# Mutating a nanobody against a DUF4347 domain protein

Target, a DUF4347 domain-containing protein from Actinomycetes: MSTPVPSLNVASPDCAEAFFAGRAARCVNLRHAGSLAELRTVLEGHLNTVGSPATLDLLGHSTREHHLLRLGDTPINMLDPTVARFFHALAEARLLPRLRITAVRLLGCETAVTEAGQRTLRMLARTLDLPVFGTLKPLLKSHSTADGFNPAFTHILVEASAFS

Starting nanobody: QVQLQESGGGLVQAGSSLRLACAATGSDFSFSLMGWYRQAPGKQRGMVAIIGRKGSTFYADSVKGRFTISRDNAKNTVYLQMNSLKPEDTATYYCHAAKLDRGPGTFVFYEYWGQGTQVTVSS

Folding the sequences together gives this model.
């Protein structure tokens, strides 16, 4: 019997329908960000809520060759200095711990499969000082529910520490 | 089962110091997030200080420079050193700890709050 982990779901605008079609009107924790700057705005806007999510779930398409999660047109690639500076700034502000978020999950297709994907997961985990997860499989509609990622399928998620 | 037990609260005069302790029992002290929160009557519970597994810290503006959070993994304890106490610091102080763990076939979210310890600072 699986119990959902409460999540703050932030979807890239170009994939939100693929993962959350039919539940947008009922999902109070679904937000959209088509850029890293928009992601920060979403996070800061959540700081004063009473209920805190256990995870930050980022939902987006993966890049074709390296399977890196994208928010809008921005791949989350920690070798890109602009991306790395963004996540270092989040870490310096302790923004995720202030939200009581205990893990980050990169919910794109096969975000934990390629060497580049695994590297970016490891670098994010070190930078944020939090567990970071990627996926081993393409994501399907059955992998989501009205409340976010379907807990019946947590076996497709792998933590960055598994790649050390 | 994990329990968080706070201690070290009390009634003190403004300008005094107190050291709060929160002992965690029933866990290997592997929480990715620990912290201290406080709540005065009629107010919302607010963050005071938080500390990560590697010792990174963050403080509410109202306590910066006066309060220090630390953790001692050998004693399974997190501390809040409170210096230069003010009447505005009067509140019940709560210890918080949380982690996401992977069990067989699923994730388990662990979040614990202590029962609270009262700090009262007289003017």
């Amino acid at each position: 019997m699986s119990t959902p982990v409460p999540s703050l779901n932030v979807a890239s605008p170009d994939c939100a329908e693929a993962f959350f079609a039919g539940r947008a009107a009922r999902c109070v924790n679904l937000r959209h960000a088509g850029s890293l700057a928009e992601l920060r705005t979403v996070l800061e806007g959540h700081l004063n809520t009473v209920g805190s999510p256990a995870t930050l779930d980022l939902l987006g398409h993966s890049t074709r060759e390296h399977h890196l999660l994208r928010l809008g047109d921005t791949p989350i690639n920690m070798l890109d200095p602009t991306v790395a500076r963004f996540f270092h700034a989040l870490a310096e502000a302790r923004l995720l711990p202030r939200l009581r978020i205990t893990a980050v999950r990169l919910l794109g297709c096969e975000t934990a499969v390629t060497e580049a994907g695994q590297r970016t997961l490891r670098m994010l985990a070190r930078t944020l000082d939090l567990p970071v997860f990627g996926t081993l499989k393409p994501l399907l509609k059955s992998h989501s529910t009205a409340d976010g990622f379907n807990p019946a399928f947590t076996h497709i998620l792998v933590e960055a520490s598994a790649f050390s | 089962q994990v329990q968080l037990q706070e201690s070290g609260g009390g009634l003190v005069q403004a300008g005094s110091s107190l050291r709060l302790a929160c002992a965690a029992t029933g866990s290997d002290f592997s929480f990715s997030l620990m912290g201290w929160y406080r709540q005065a009557p009629g107010k919302q519970r607010g963050m005071v200080a938080i500390i990560g597994r590697k010792g990174s810290t963050f403080y509410a503006d109202s306590v910066k420079g006066r309060f220090t959070i630390s953790r001692d993994n050998a004693k399974n304890t997190v501390y809040l050193q409170m210096n230069s106490l003010k009447p505005e610091d009067t509140a019940t102080y709560y210890c918080h700890a949380a982690k996401l763990d992977r069990g067989p076939g699923t994730f388990v979210f662990y979040e614990y709050w202590g029962q609270g310890t009262q700090v009262t600072v007289s003017s």

The site combines a helical patch around target Pro97 and Arg98, strands carrying Arg105, Phe133 and Leu157, and nearby loops. The nanobody's CDR2 covers the helical patch, CDR1 lies beside it, and CDR3 reaches across the strands. Numbering runs sequentially along each chain, without an antibody scheme.

All structures and binding outcomes here come from computational predictions, not measurements. Each variant mutates the nanobody and is compared with the working design, the best one so far.

## Gly52→Leu

In the Gly52→Leu variant, the predicted interaction with the target is preserved. This CDR2 glycine only grazes target Asp129, whereas leucine rests against both Asp129 and Pro97. There seems to be room for a side chain but little reward for it, so glycine stays.

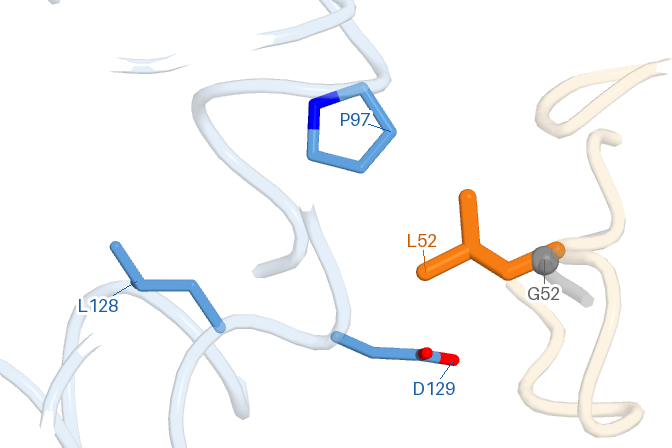
Gly52→Leu near target Pro97, Leu128 and Asp129, with the old residue gray, the new one orange and the target's residues blue. Throughout, dashed lines are the polar contacts of just the one model drawn; the text follows the consensus of the predictions, so the two can differ.

## Lys54→Arg + Thr106→Ser

The predicted effect of Lys54→Arg + Thr106→Ser on binding is favorable. In CDR2, Lys54 packs against target Asp129 and hydrogen bonds to it through the backbone. Arginine keeps both interactions, adds a salt bridge to Asp129, and reaches target Arg126, packing on it and hydrogen bonding to its backbone.

In CDR3, position 106 only brushes the target with either side chain. Arginine's broad guanidinium group is the likelier explanation, though neither mutation is tested alone. Both enter the working design.

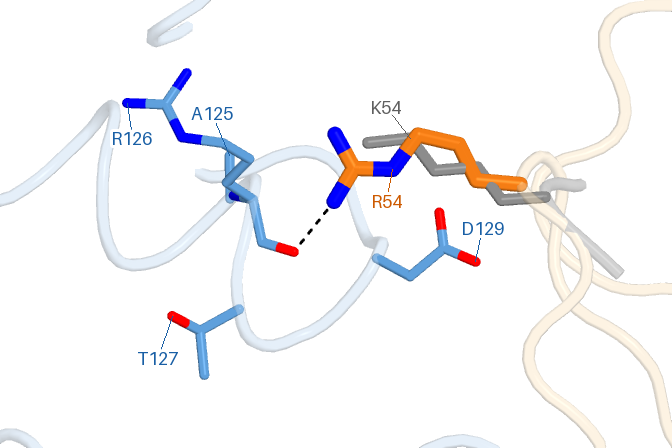
Lys54→Arg with target Ala125, Arg126, Thr127 and Asp129.

## Phe107→Glu

After Phe107→Glu, the binder is predicted to hold the target far more loosely than the working design does. The CDR3 ring lies against target Phe133, Thr154 and Leu157. Glutamate keeps Thr154 and gains Val5 and a salt bridge to Arg105, but leaves Phe133 and Leu157.

Binder Leu100 also loses target Thr55, and binder Gly105 loses its backbone hydrogen bond to Thr154. In this loop, the new ion pair apparently cannot repay the lost packing. Phenylalanine stays.

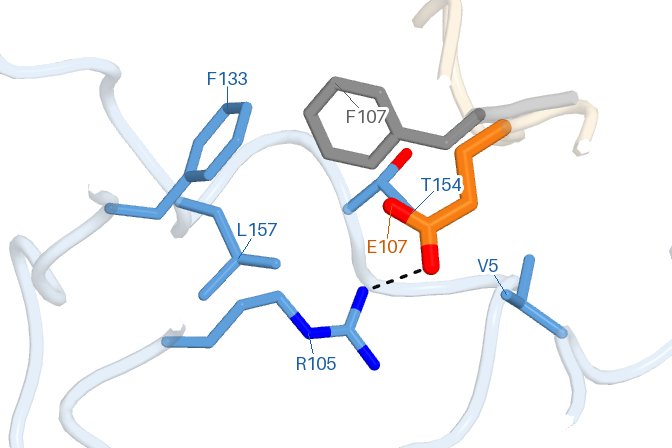
Phe107→Glu among target Val5, Arg105, Phe133, Thr154 and Leu157.

## Phe58→Asp + Arg102→Val

Variant Phe58→Asp + Arg102→Val is modelled as a compromised binder. In CDR2, Phe58 covers target Ala93, Arg94 and Arg98. Aspartate forms a salt bridge with Arg98 but gives up Ala93, and binder Ser56 stops packing on Arg94.

In CDR3, valine replaces Arg102's hydrogen bond to the target Leu157 backbone with packing on Phe133. Binder Ser106 and Phe107 gain contacts with target Thr154 and Arg105, respectively. Either mutation could account for the net loss, and neither is kept.

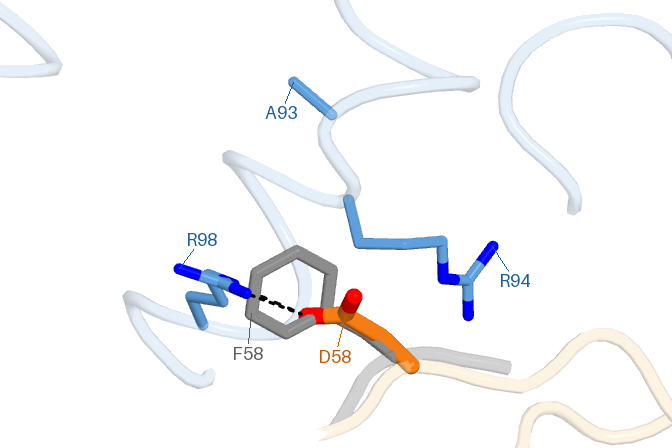
Phe58→Asp beside target Ala93, Arg94 and Arg98.

## Arg102→Asp

In the Arg102→Asp variant, the predicted interaction is greatly weakened. No reliable bound arrangement emerges, so there are no new contacts to inspect. Aspartate is short and cannot donate the hydrogen bond that arginine gives the target Leu157 backbone. A negative charge near backbone carbonyls and a nonpolar surface may add a further penalty. Arg102 remains.

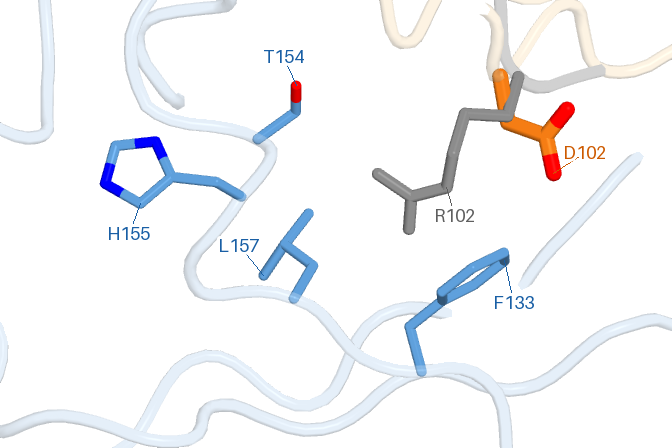
Arg102→Asp with target Phe133, Thr154, His155 and Leu157.

## Ile50→Gln

The computed effect of Ile50→Gln on binding is detrimental. This CDR2 isoleucine packs against target Pro97 and Arg98. Glutamine stays on Pro97 and hydrogen bonds to its backbone, but loses Arg98. An amide must shed water to make that bond, which may leave too little gain to offset the lost nonpolar contact. The mutation is dropped.

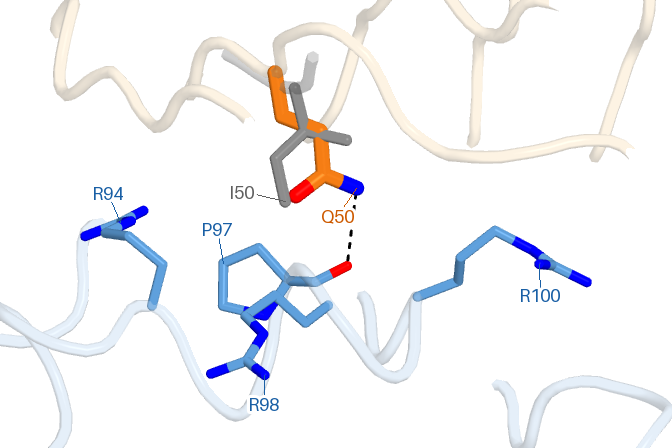
Ile50→Gln near target Arg94, Pro97, Arg98 and Arg100.

## Phe58→Trp + Phe107→Arg

After Phe58→Trp + Phe107→Arg, the binder is expected to hold on much more loosely than the working design, and the complex cannot be modelled with confidence. Tryptophan may be too bulky for the spot beside target Ala93, Arg94 and Arg98. Arginine removes the ring from target Phe133 and could be repelled by target Arg105. These possibilities cannot be separated, and both phenylalanines stay.

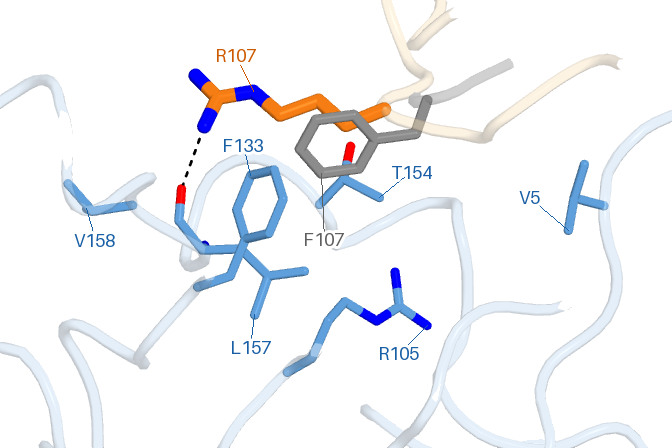
Phe107→Arg with target Val5, Arg105, Phe133, Thr154, Leu157 and Val158.

## Pro104→Ile + Phe107→Tyr

Variant Pro104→Ile + Phe107→Tyr comes out as a severely compromised binder in the prediction. Position 104 in CDR3 has no consistent target contact before or after. Tyrosine keeps target Phe133 and Thr154 but loses Leu157, and binder Arg102 loses its hydrogen bond to that residue's backbone.

The added hydroxyl may fit poorly, or removing proline may loosen the loop, since a residue can shape an interface without touching it. Neither mutation is carried forward.

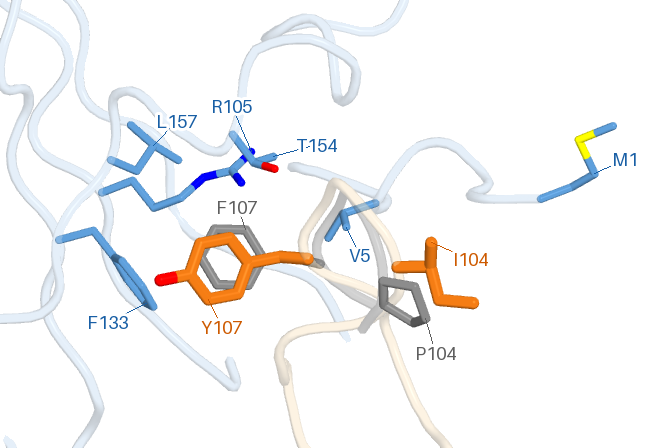
Pro104→Ile + Phe107→Tyr with target Met1, Val5, Arg105, Phe133, Thr154 and Leu157.

## Glu111→Trp

In the Glu111→Trp variant, the modelled interaction is sharply weakened, with no dependable placement on the target. Glu111 in CDR3 forms a salt bridge with target Arg100, which binder Leu33 and His96 also pack against. Tryptophan removes that arginine's charge partner and adds bulk, either of which could unsettle the cluster. Glutamate is retained.

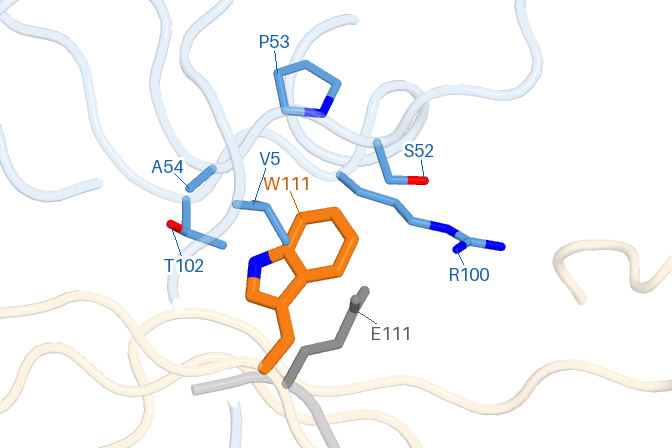
Glu111→Trp near target Val5, Ser52, Pro53, Ala54, Arg100 and Thr102.

## Ile50→Val

The predicted effect of Ile50→Val on binding is strongly detrimental. Valine, one carbon smaller, still touches target Pro97 but no longer reaches Arg98. New packing of binder Ser56 on target Asp129 and binder Phe109 on target Pro6 does not compensate.

Both replacements for Ile50 lose Arg98, suggesting that this contact matters, although the contacts do not explain why valine costs so much. Isoleucine stays.

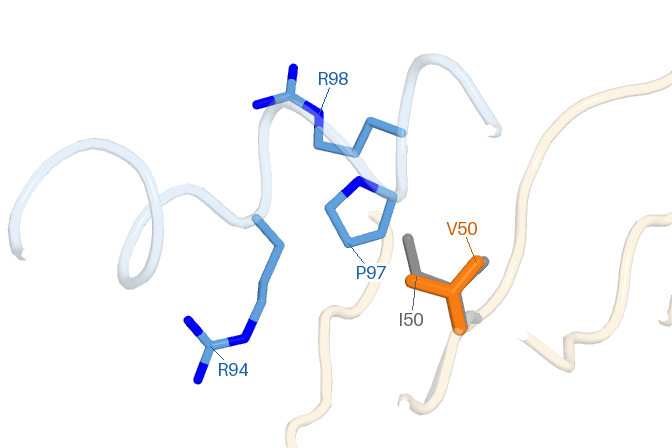
Ile50→Val beside target Arg94, Pro97 and Arg98.

## Phe58→Asp

After Phe58→Asp alone, the binder is predicted to grip more loosely than the working design. Aspartate again forms a salt bridge with target Arg98 and touches Arg94, but the ring's packing on Ala93 and Arg98 disappears. Binder Ile50 also loses Arg98, and binder Ser56 no longer packs on Arg94.

Arginines offer long aliphatic stems and flat ends as well as charge, and this patch seems to prefer a ring lying across them. The mutation is not kept.

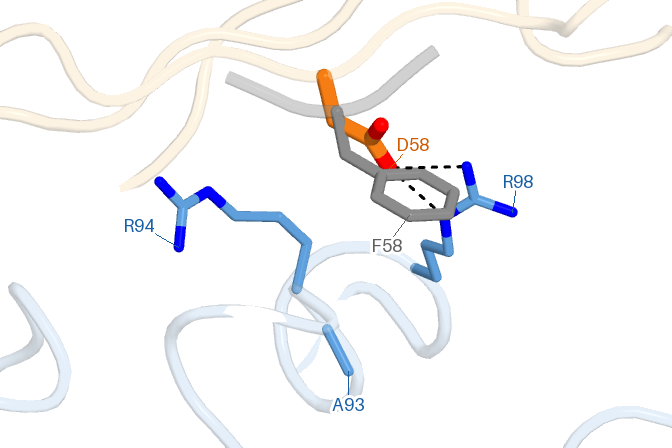
Phe58→Asp with target Ala93, Arg94 and Arg98.

## Phe58→Ile

Variant Phe58→Ile is computed to be a much poorer binder, and its bound position is too uncertain to interpret. Isoleucine is hydrophobic, but its branched shape presumably cannot replace a flat ring against target Ala93, Arg94 and Arg98. Phe58 remains.

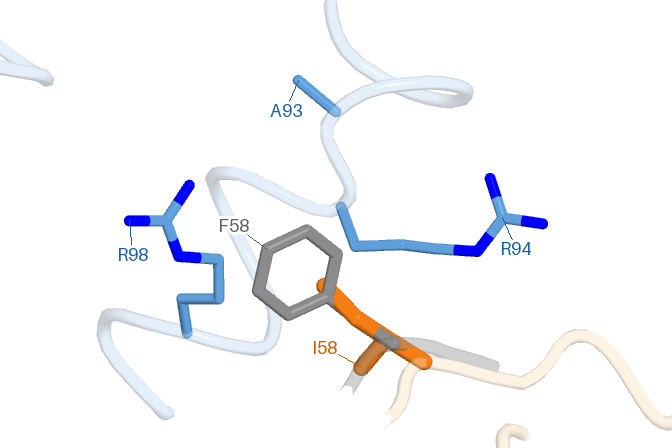
Phe58→Ile next to target Ala93, Arg94 and Arg98.

## Leu100→Tyr

In the Leu100→Tyr variant, the predicted interaction is strengthened. This CDR3 leucine sits against target Val5, Thr55, Ala103 and Phe133. Tyrosine preserves those contacts, extends to target Thr102 and hydrogen bonds to target Arg105. A ring with a polar tip seems well suited to a largely nonpolar surface bordered by a charge.

CDR2 gives up a little: Arg54's packing on target Arg126, Phe58's on Ala93, and a hydrogen bond from Ser56 to Asp129. Tyr100 joins the working design.

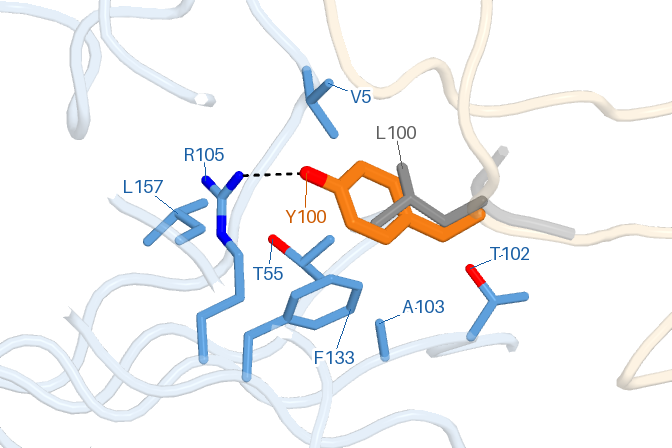
Leu100→Tyr among target Val5, Thr55, Thr102, Ala103, Arg105, Phe133 and Leu157.

## Arg54→Trp

The modelled effect of Arg54→Trp on binding is unfavorable. Tryptophan retains the packing and backbone hydrogen bond with target Asp129 but cannot form the salt bridge. Binder Ser32 gains contacts with target Thr102 and Pro131, and binder Ser56 regains its bond to Asp129, while binder Tyr100 slips off Thr102. A positive side chain probably suits the acidic neighbor better, and Arg54 stays.

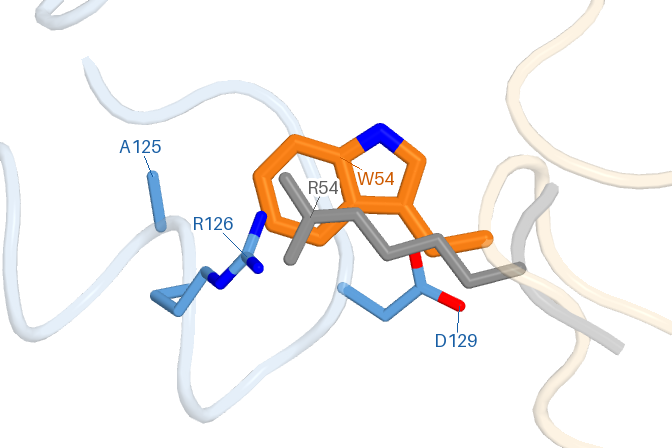
Arg54→Trp with target Ala125, Arg126 and Asp129.

## Phe107→Glu with Tyr100 present

After Phe107→Glu in this background, the binder is predicted to hold on more tightly than the working design. By now Phe107 packs only on target Phe133. Glutamate instead contacts target Val5, Pro151 and Thr154, hydrogen bonds to the Val5 backbone, and forms a salt bridge with Arg105.

Binder Leu33 gains target Thr102 and Leu130, and binder Ser56 adds a backbone hydrogen bond to Asp129. Binder Arg54 loses its salt bridge, and Tyr100 its packing on target Thr102.

The same mutation was strongly unfavorable with Leu100, the only sequence difference between the two backgrounds. Plausibly, Tyr100 leaves the phenylalanine with less to contribute and helps position target Arg105 for the glutamate. Glu107 is kept.

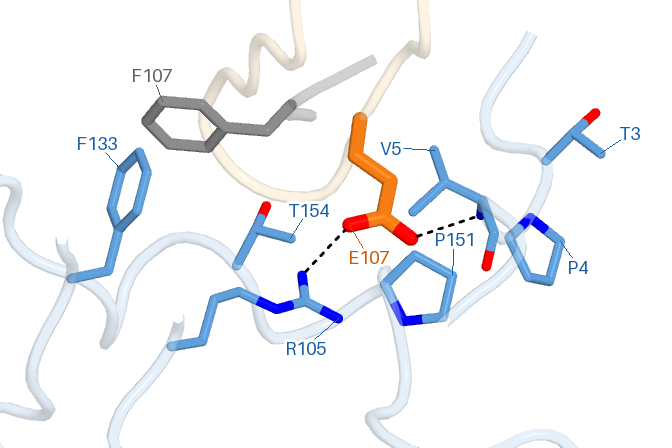
Phe107→Glu with target Thr3, Pro4, Val5, Arg105, Phe133, Pro151 and Thr154.

## The resulting design

The best design overall carries Lys54→Arg + Leu100→Tyr + Thr106→Ser + Phe107→Glu. It has a confidently modelled interface and is predicted to bind far better than the starting nanobody.

Final sequence: QVQLQESGGGLVQAGSSLRLACAATGSDFSFSLMGWYRQAPGKQRGMVAIIGRRGSTFYADSVKGRFTISRDNAKNTVYLQMNSLKPEDTATYYCHAAKYDRGPGSEVFYEYWGQGTQVTVSS

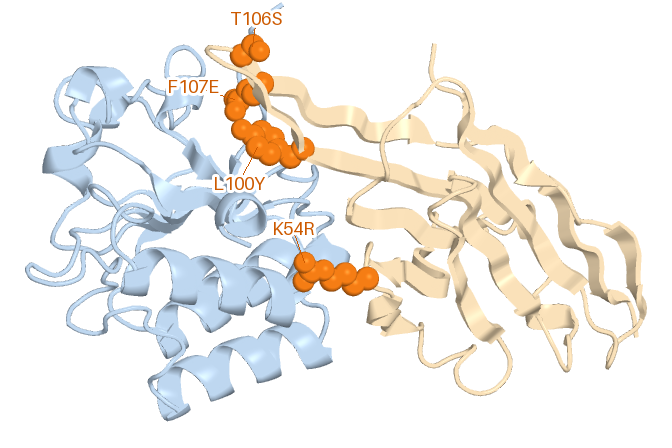
The final complex, with the target pale blue, the binder pale orange and side chains that differ from the start as orange spheres.

## What this target wants

On the helical patch, the predictions favor closely fitted nonpolar side chains: binder Ile50 against target Pro97 and Arg98, and the Phe58 ring across Ala93, Arg94 and Arg98. Nearby, they favor a positive residue at binder position 54 beside target Asp129, and Glu111 paired with target Arg100.

Over the strands, they favor binder Tyr100 and Glu107 together, both engaging target Arg105, with the tyrosine covering the nonpolar surface. Binder Arg102 supplies a long hydrogen bond donor for the target Leu157 backbone, while the CDR3 backbone bonds to target Thr154.

The predictions argue against shortening Ile50 or making it polar, replacing the Phe58 ring with aspartate or isoleucine, putting aspartate at 102, or putting tryptophan at 54 or 111. They also warn against adding an acid just because a target arginine is close: Glu107 pays off with Tyr100 in place, but not with Leu100.